Engineer: The target is the phosphocarrier protein HPr from Streptomycetaceae: MAETTVTIASPGGLRVRPASRIVQEAKGYVSDIRFLVDGKEASAKSLFSLQMLEMSHGKEIVIVANGHDEQTAVEAMAKLVESVVV

The starting nanobody, numbered sequentially along its chain, is: EVQLVESGGGLVQPGGSLRLSCAASGFPVSSFFISWVRQAPGKGLEWIGRIYNEEYINYNPSLKSLVTISRDNSKNTLYLQMNSLRAEDTATYYCARAAPGVVISKDDVTKLDYWGQGTTVTVSS

The two are predicted to dock like this:
Amino acid sequence: MAETTVTIASPGGLRVRPASRIVQEAKGYVSDIRFLVDGKEASAKSLFSLQMLEMSHGKEIVIVANGHDEQTAVEAMAKLVESVVV
Amino acid sequence: EVQLVESGGGLVQPGGSLRLSCAASGFPVSSFFISWVRQAPGKGLEWIGRIYNEEYINYNPSLKSLVTISRDNSKNTLYLQMNSLRAEDTATYYCARAAPGVVISKDDVTKLDYWGQGTTVTVSS
Repeated sequence: MAETTVTIASPGGLRVRPASRIVQEAKGYVSDIRFLVDGKEASAKSLFSLQMLEMSHGKEIVIVANGHDEQTAVEAMAKLVESVVV
Repeated sequence: EVQLVESGGGLVQPGGSLRLSCAASGFPVSSFFISWVRQAPGKGLEWIGRIYNEEYINYNPSLKSLVTISRDNSKNTLYLQMNSLRAEDTATYYCARAAPGVVISKDDVTKLDYWGQGTTVTVSS
């Protein structure tokens, strides 16, 4: 299992459009990828689940991945989250 | 400022039990994986385990039967419960975490950025 913690820099958080991009990219990986916020978790491959997390500006989120491509998956998710700055 | 402070070390007899604490400040323990690591005299660092919450705990397979990691978010503190202690468990025990954005996999202690000063456990008759 690989993990990292990132801070949401986007003033609007990770709303539907950024969340949809996360899902699209996550589905390219074999690993089970999850976002963890305030003791709740969501699959990064489910838009509905991701929208249930409170991913607002300034939140610390944990990204975990478990699988053959777990390292690359976590790196890609972290980069994607950090790239959302609108 | 990120700080980690270990406590609860001391002298214990073989077969005994001990609970160590790791008090965190400058960040909420609920937002990070935090590791327990030990270093026996004259030896290298040995990863014990890590915790994010009760659903996300990983242990060193060699130590899994001897240790339990837990946390108390209201006290911003982690615990390491150790049972059936042996002389070879004599070590300095640390809690540690990585900086944000650092990807940690498995027992990789080389990527941990913030360390406490450690608490010493001596297992002796």

Analyst: All structures and effects on binding here are computed predictions, not measurements.

Engineer: What does the first trial, Y56F in the binder's CDR2, do?

Analyst: It is predicted to bind worse than the start. Y56 lies against the target's M1, L36, E41 and V64 and hydrogen bonds to E41. Phenylalanine still touches L36 and E41 but loses the rest, which suggests that the hydroxyl helps seat the ring. The start remains the running best.

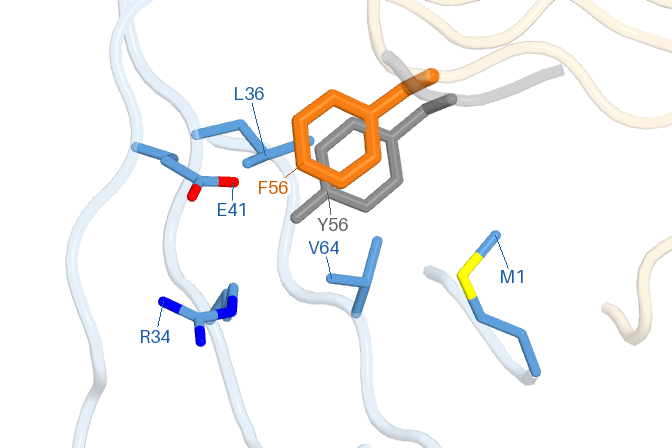
Y56F is shown with the old side chain gray, the new one orange, and target residues M1, R34, L36, E41 and V64 blue. The close-ups each come from a single predicted structure, whose polar contacts are dashed; the description keeps to bonds found in a majority of the models.

Engineer: What about S31N with F33L, both in CDR1?

Analyst: The pair scores far below the running best. Originally, the backbone of binder S31 hydrogen bonds to target T5, and F33 nestles among the target's M1, E3, V62 and V64. The variant cannot be placed reliably, so its contacts are unknown, and neither replacement can be blamed alone.

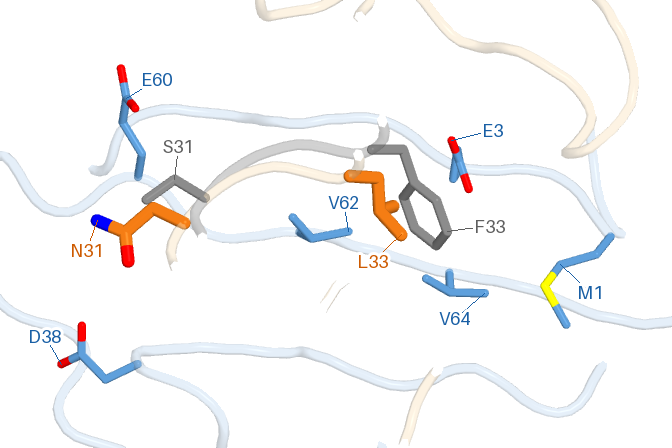
S31N and F33L are shown with target M1, E3, D38, E60, V62 and V64.

Engineer: How do S30R in CDR1 and V102T in CDR3 fare together?

Analyst: Predicted binding is about the same, so neither is kept. Binder S30 has no lasting contact, whereas arginine forms a salt bridge with target D38. Position 102 keeps its backbone hydrogen bond to target T4. Elsewhere, binder Y52 gains a bond to target G39 and S31 loses its bond to target T5. A new salt bridge need not bring a net gain.

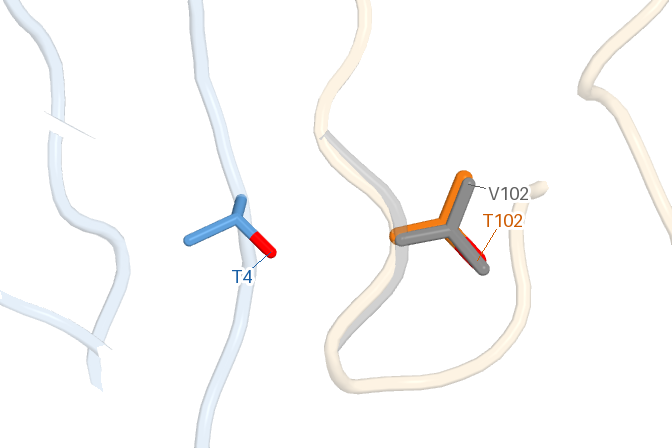
V102T is shown beside target T4.

Engineer: And V102T by itself?

Analyst: It scores level with the running best and is not carried forward. The bond to target T4 comes from the binder's backbone, and threonine, shaped much like valine, preserves it.

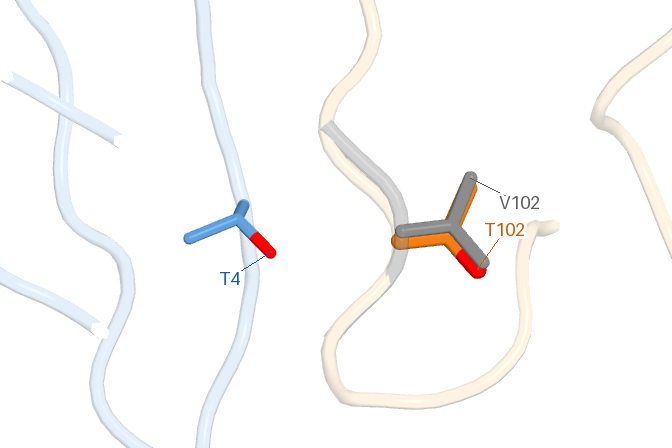
The V102T replacement appears with target T4.

Engineer: What happens with F33R in CDR1?

Analyst: It is expected to be a much weaker binder, and no dependable arrangement of the complex emerges. The phenylalanine ring covers a largely nonpolar patch including target M1, V62 and V64. A flexible, charged side chain probably suits that patch poorly, even with the target's acidic E3 nearby.

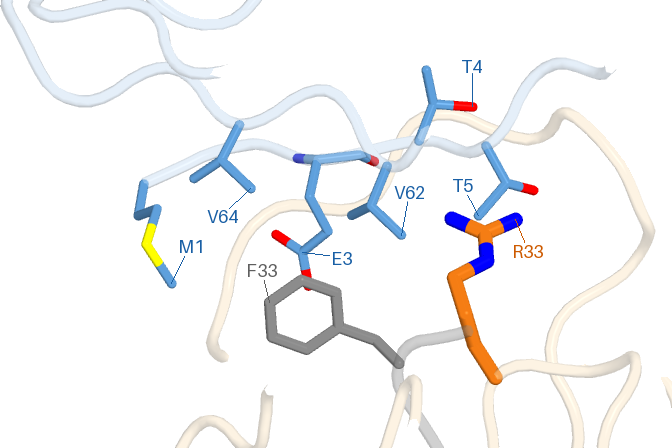
F33R is shown with target M1, E3, T4, T5, V62 and V64.

Engineer: What about its neighbour, with F32N?

Analyst: The predicted effect is negative. Binder F32 rests against target T5 and E60. Asparagine hydrogen bonds to E60 but gives up that packing, and the binder's F33 and R50 both lose hold of target M1. The new polar bond apparently does not make up for these losses.

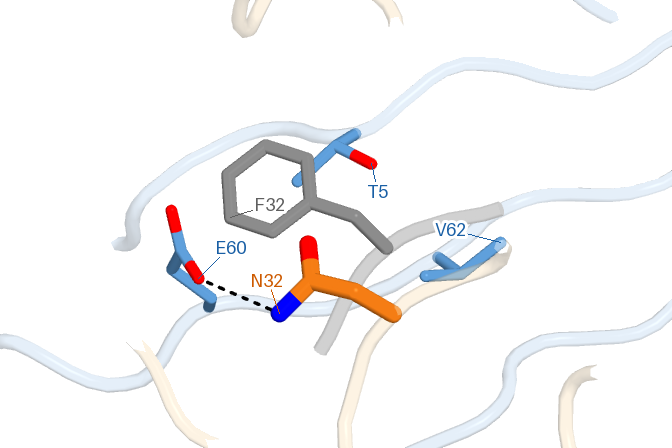
F32N appears with target T5, E60 and V62.

Engineer: How does V103Y in CDR3 do?

Analyst: It scores far below the running best. Binder V103 fits against target T4 and the helix residues V74 and E75. With tyrosine, the binder has no trustworthy placement. The ring may be too bulky for this spot between strand and helix.

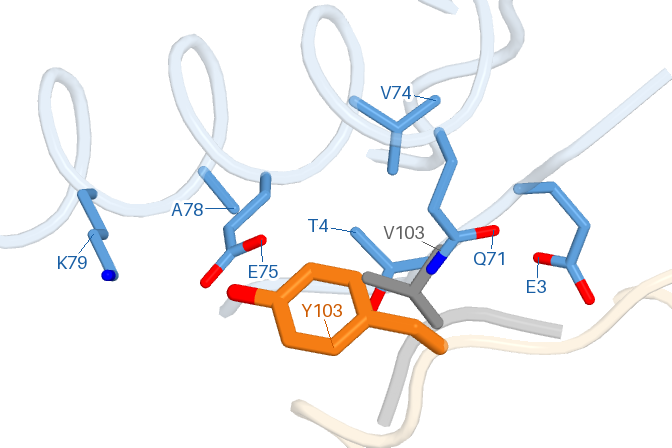
V103Y is shown with target residues including T4, V74 and E75.

Engineer: And V102S, in the same loop?

Analyst: That is a poorer predicted binder. The backbone bond to target T4 survives, but binder V103 no longer touches T4, and S31 loses its bond to target T5. Since threonine is tolerated here, a side chain branched at the beta carbon may help hold the loop in an extended shape.

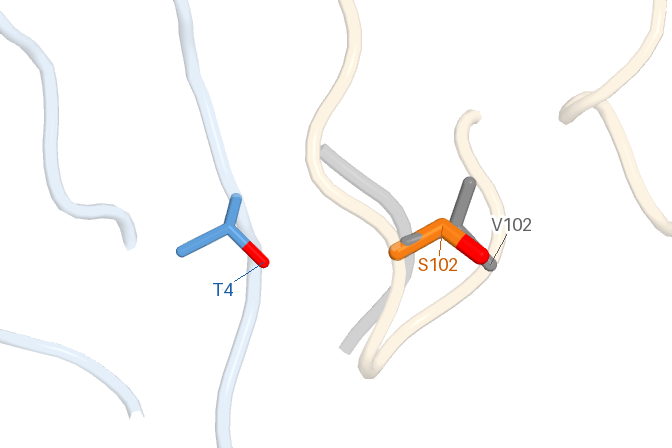
V102S appears beside target T4.

Engineer: What comes of R50Y in CDR2 with G101Y in CDR3?

Analyst: The design is predicted to bind far worse. In the running best, R50 hydrogen bonds to the backbone of target M1, while the backbone of G101 bonds to target T4 and T5. The variant's position is too uncertain to read contacts from. A ring in place of glycine could obstruct that close approach, but this trial does not separate the replacements.

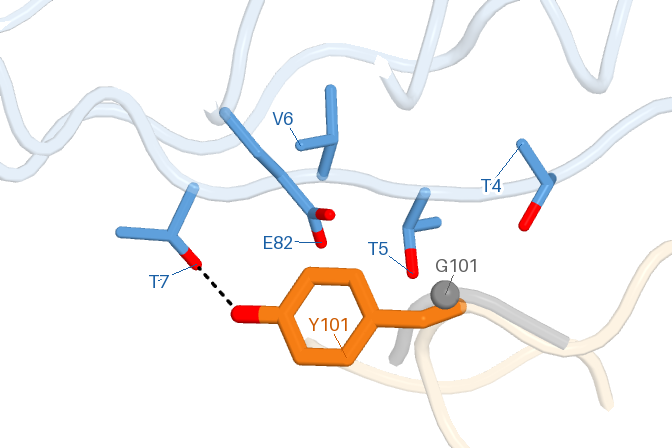
G101Y is shown with target T4, T5, V6, T7 and E82.

Engineer: What does F33V do in CDR1?

Analyst: Its predicted effect is strongly negative. Valine still touches target E3 and V62 but no longer reaches M1 or V64, and the binder's R50 and Y56 also lose M1. Being nonpolar seems insufficient here without the breadth of the phenylalanine ring.

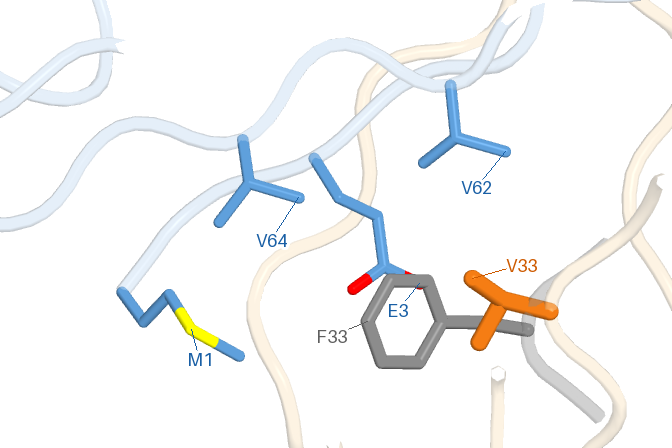
F33V appears with target M1, E3, V62 and V64.

Engineer: How about Y56W in CDR2?

Analyst: It scores about the same as the running best, so tyrosine stays. Tryptophan keeps tyrosine's partners, including the hydrogen bond to target E41, and adds target R34, although binder F33 and R50 lose target M1. Its ring NH can plausibly stand in for the hydroxyl, something phenylalanine cannot offer.

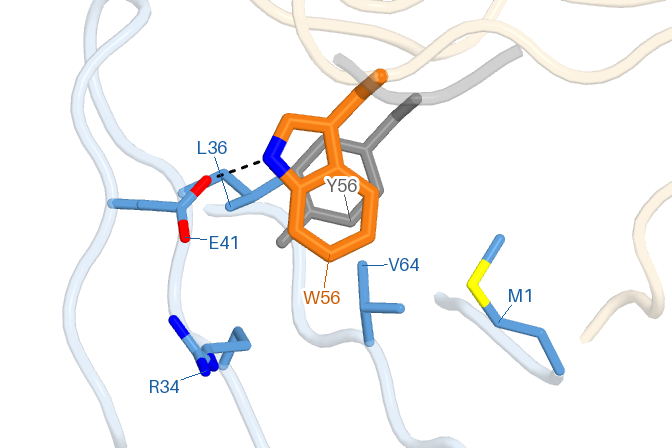
Y56W is shown with target M1, R34, L36, E41 and V64.

Engineer: What is the result of I104V in CDR3?

Analyst: It is predicted to bind better and becomes the running best. Isoleucine and valine both make a backbone-to-backbone hydrogen bond with target E3, while binder V103 loses its contact with target T4. Valine keeps the beta branching with one carbon fewer, but the contacts do not explain the gain.

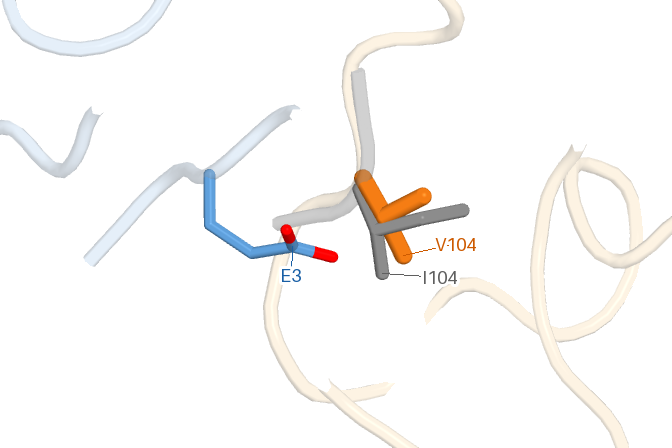
I104V appears beside target E3.

Engineer: With V104 in place, what does F33K do in CDR1?

Analyst: It scores far below the new running best, and the complex has no reliable geometry. Like arginine, lysine brings a charge where the ring lay against target M1, V62 and V64, and it probably cannot replace that flat, nonpolar surface.

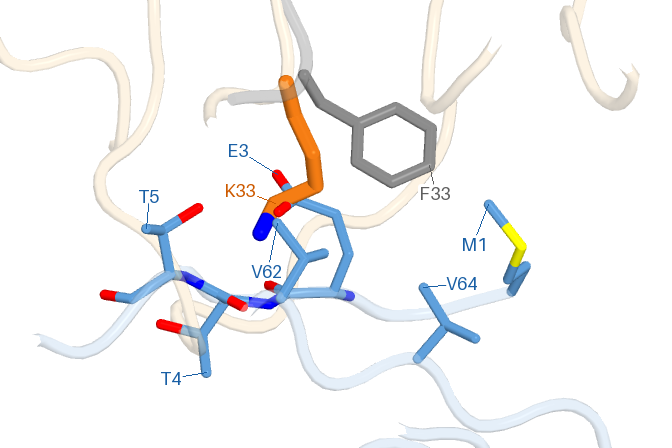
F33K, laid onto the earlier design's pose, is shown with target M1, E3, T4, T5, V62 and V64.

Engineer: And F33H?

Analyst: This is a much poorer predicted binder, again without a convincing placement. Histidine is aromatic, but smaller and more polar than phenylalanine. The patch around target V62 and V64 seems to need both size and nonpolar character.

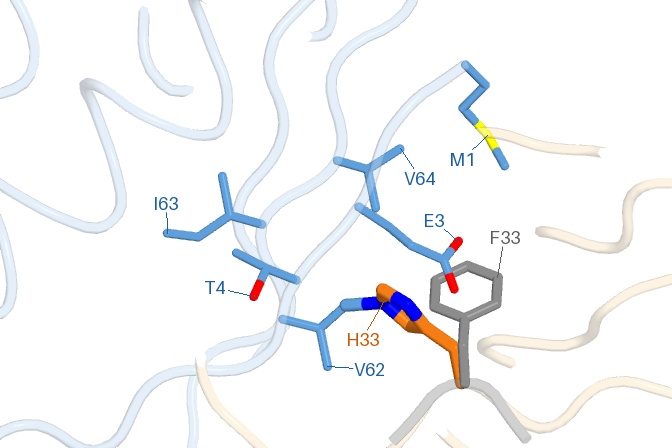
F33H appears with target M1, E3, T4, V62, I63 and V64.

Engineer: What about R50K in CDR2 together with V103R in CDR3?

Analyst: The pair is expected to bind much more weakly. Binder position 50 trades its bond to the backbone of target M1 for a salt bridge with target E3. Position 103 keeps target V74, loses E75 and forms a salt bridge with E82. Binder Y56 also loses target M1, and G101 its bond to target T4. The new charge pairs may come at the cost of close fit, though each replacement's share is unknown.

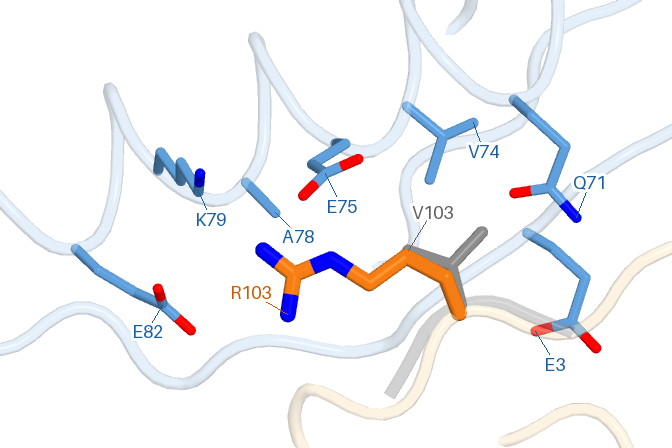
V103R is shown with target residues including V74, E75 and E82.

Engineer: How do F33R in CDR1 and V104D in CDR3 fare?

Analyst: They score far below the running best. The prediction is too uncertain to say what becomes of the packing at binder position 33 or the backbone bond from 104 to target E3. F33R alone is already strongly unfavorable, so this says little about aspartate.

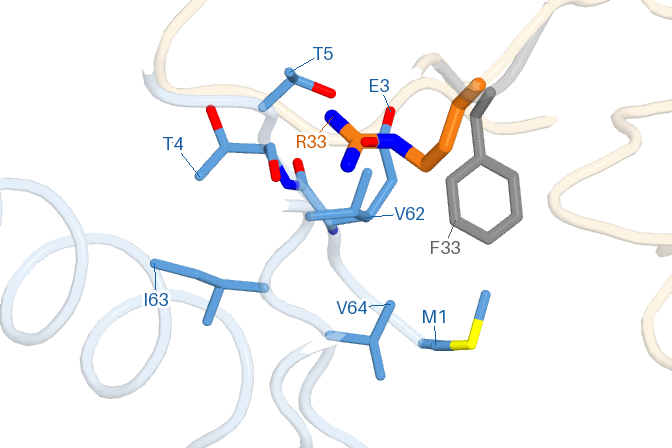
F33R, laid onto the earlier design's pose, appears with target residues including M1, E3, V62 and V64.

Engineer: What does Y56R do in CDR2?

Analyst: It is predicted to bind worse. Arginine keeps target L36 and forms a salt bridge with E41, but loses M1 and V64 and sits near the target's positive R34. Binder F33 and R50 lose target M1 too. Repulsion and the missing ring likely outweigh the salt bridge.

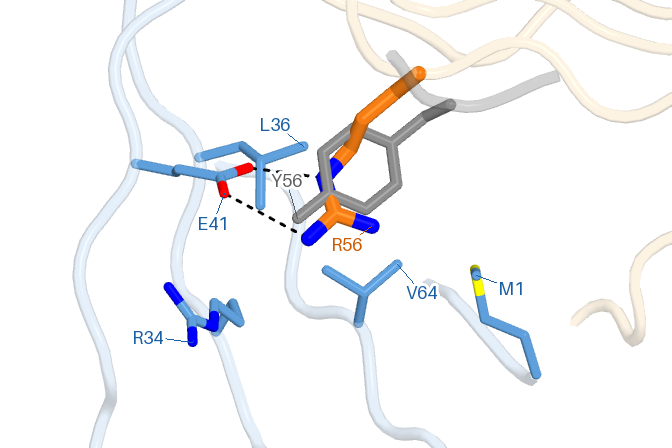
Y56R is shown with target M1, R34, L36, E41 and V64.

Engineer: And G101E with S105T, both in CDR3?

Analyst: The predicted effect is strongly negative. Glutamate keeps the backbone bonds to target T4 and T5 but presses against the target's E82, another negative charge. Binder S105 hydrogen bonds to target Q71 in the running best, whereas threonine only grazes target M1, A2 and E70. The repulsion, the lost bond or both could be responsible.

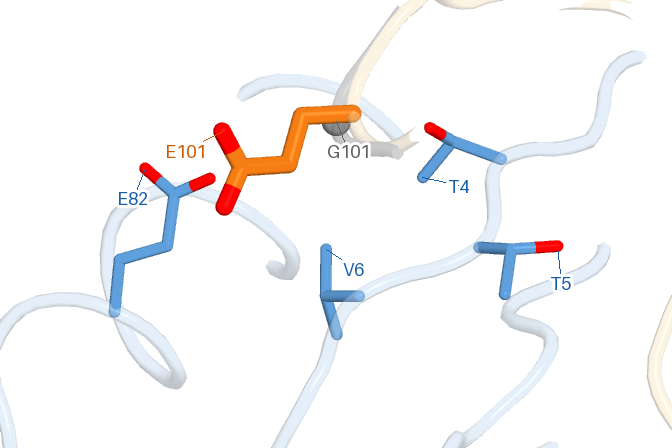
G101E appears with target T4, T5, V6 and E82.

Engineer: What about F32R in CDR1 with D107G in CDR3?

Analyst: The pair scores above the running best, and both are kept. Arginine retains the contact with target T5 but not the packing against E60. Binder S31 gains a hydrogen bond to target E60, and Y52 gains one to the backbone of target G39. Position 107 has no persistent contact before or after. Both replacements make the binder more positive, which may suit this acidic surface, but neither can be credited alone.

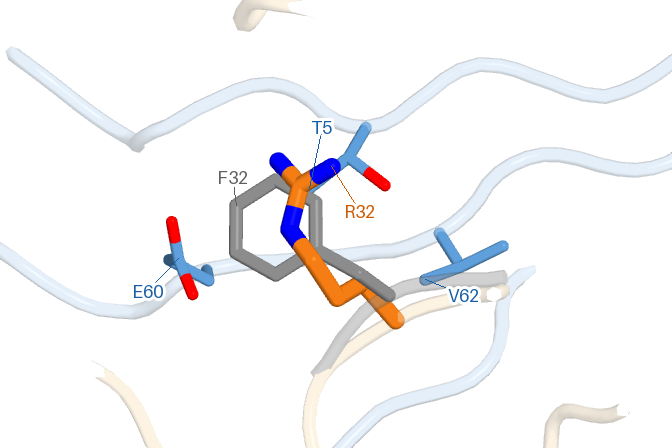
F32R is shown with target T5, E60 and V62.

Engineer: Which design is best overall?

Analyst: The one carrying F32R, I104V and D107G. It is predicted to bind far better than the start, with a confidently modelled interface: EVQLVESGGGLVQPGGSLRLSCAASGFPVSSRFISWVRQAPGKGLEWIGRIYNEEYINYNPSLKSLVTISRDNSKNTLYLQMNSLRAEDTATYYCARAAPGVVVSKGDVTKLDYWGQGTTVTVSS

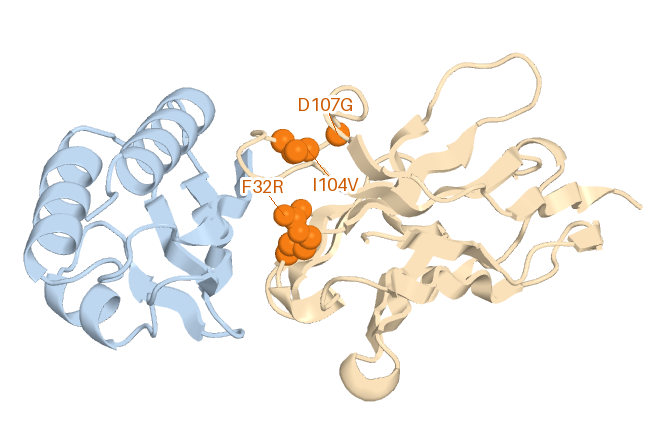
The whole final complex shows the target in pale blue and the binder in pale orange, with side chains that differ from the start as orange spheres.

Engineer: So what does this target want from a binder?

Analyst: The predictions favor a CDR3 that runs along the target's N-terminal strand. In the best design, the backbones of binder G101, V102, V104 and K106 hydrogen bond along the stretch from target M1 to T5. Compact residues suit this segment: glycine at 101, valine or threonine at 102, and valine at 103 and 104, with S105 reaching target Q71.

Beside it, they favor phenylalanine at binder position 33, covering target M1, E3, V62 and V64, and at 56 an aromatic ring that can donate a hydrogen bond to target E41. Binder R50 holds the backbone of target M1, and Y52 lies over target L36 and V62. Arginine at 32 and glycine at 107 are supported only as a pair.

They disfavor smaller, polar or charged residues at 33, asparagine at 32, serine at 102 and tyrosine at 103. Like charges near target R34 or E82 also look best avoided, though the evidence at binder positions 50, 101 and 105 comes only from combined replacements. No trial that adds a salt bridge improves predicted binding, so preserving close packing and backbone hydrogen bonds appears to matter more.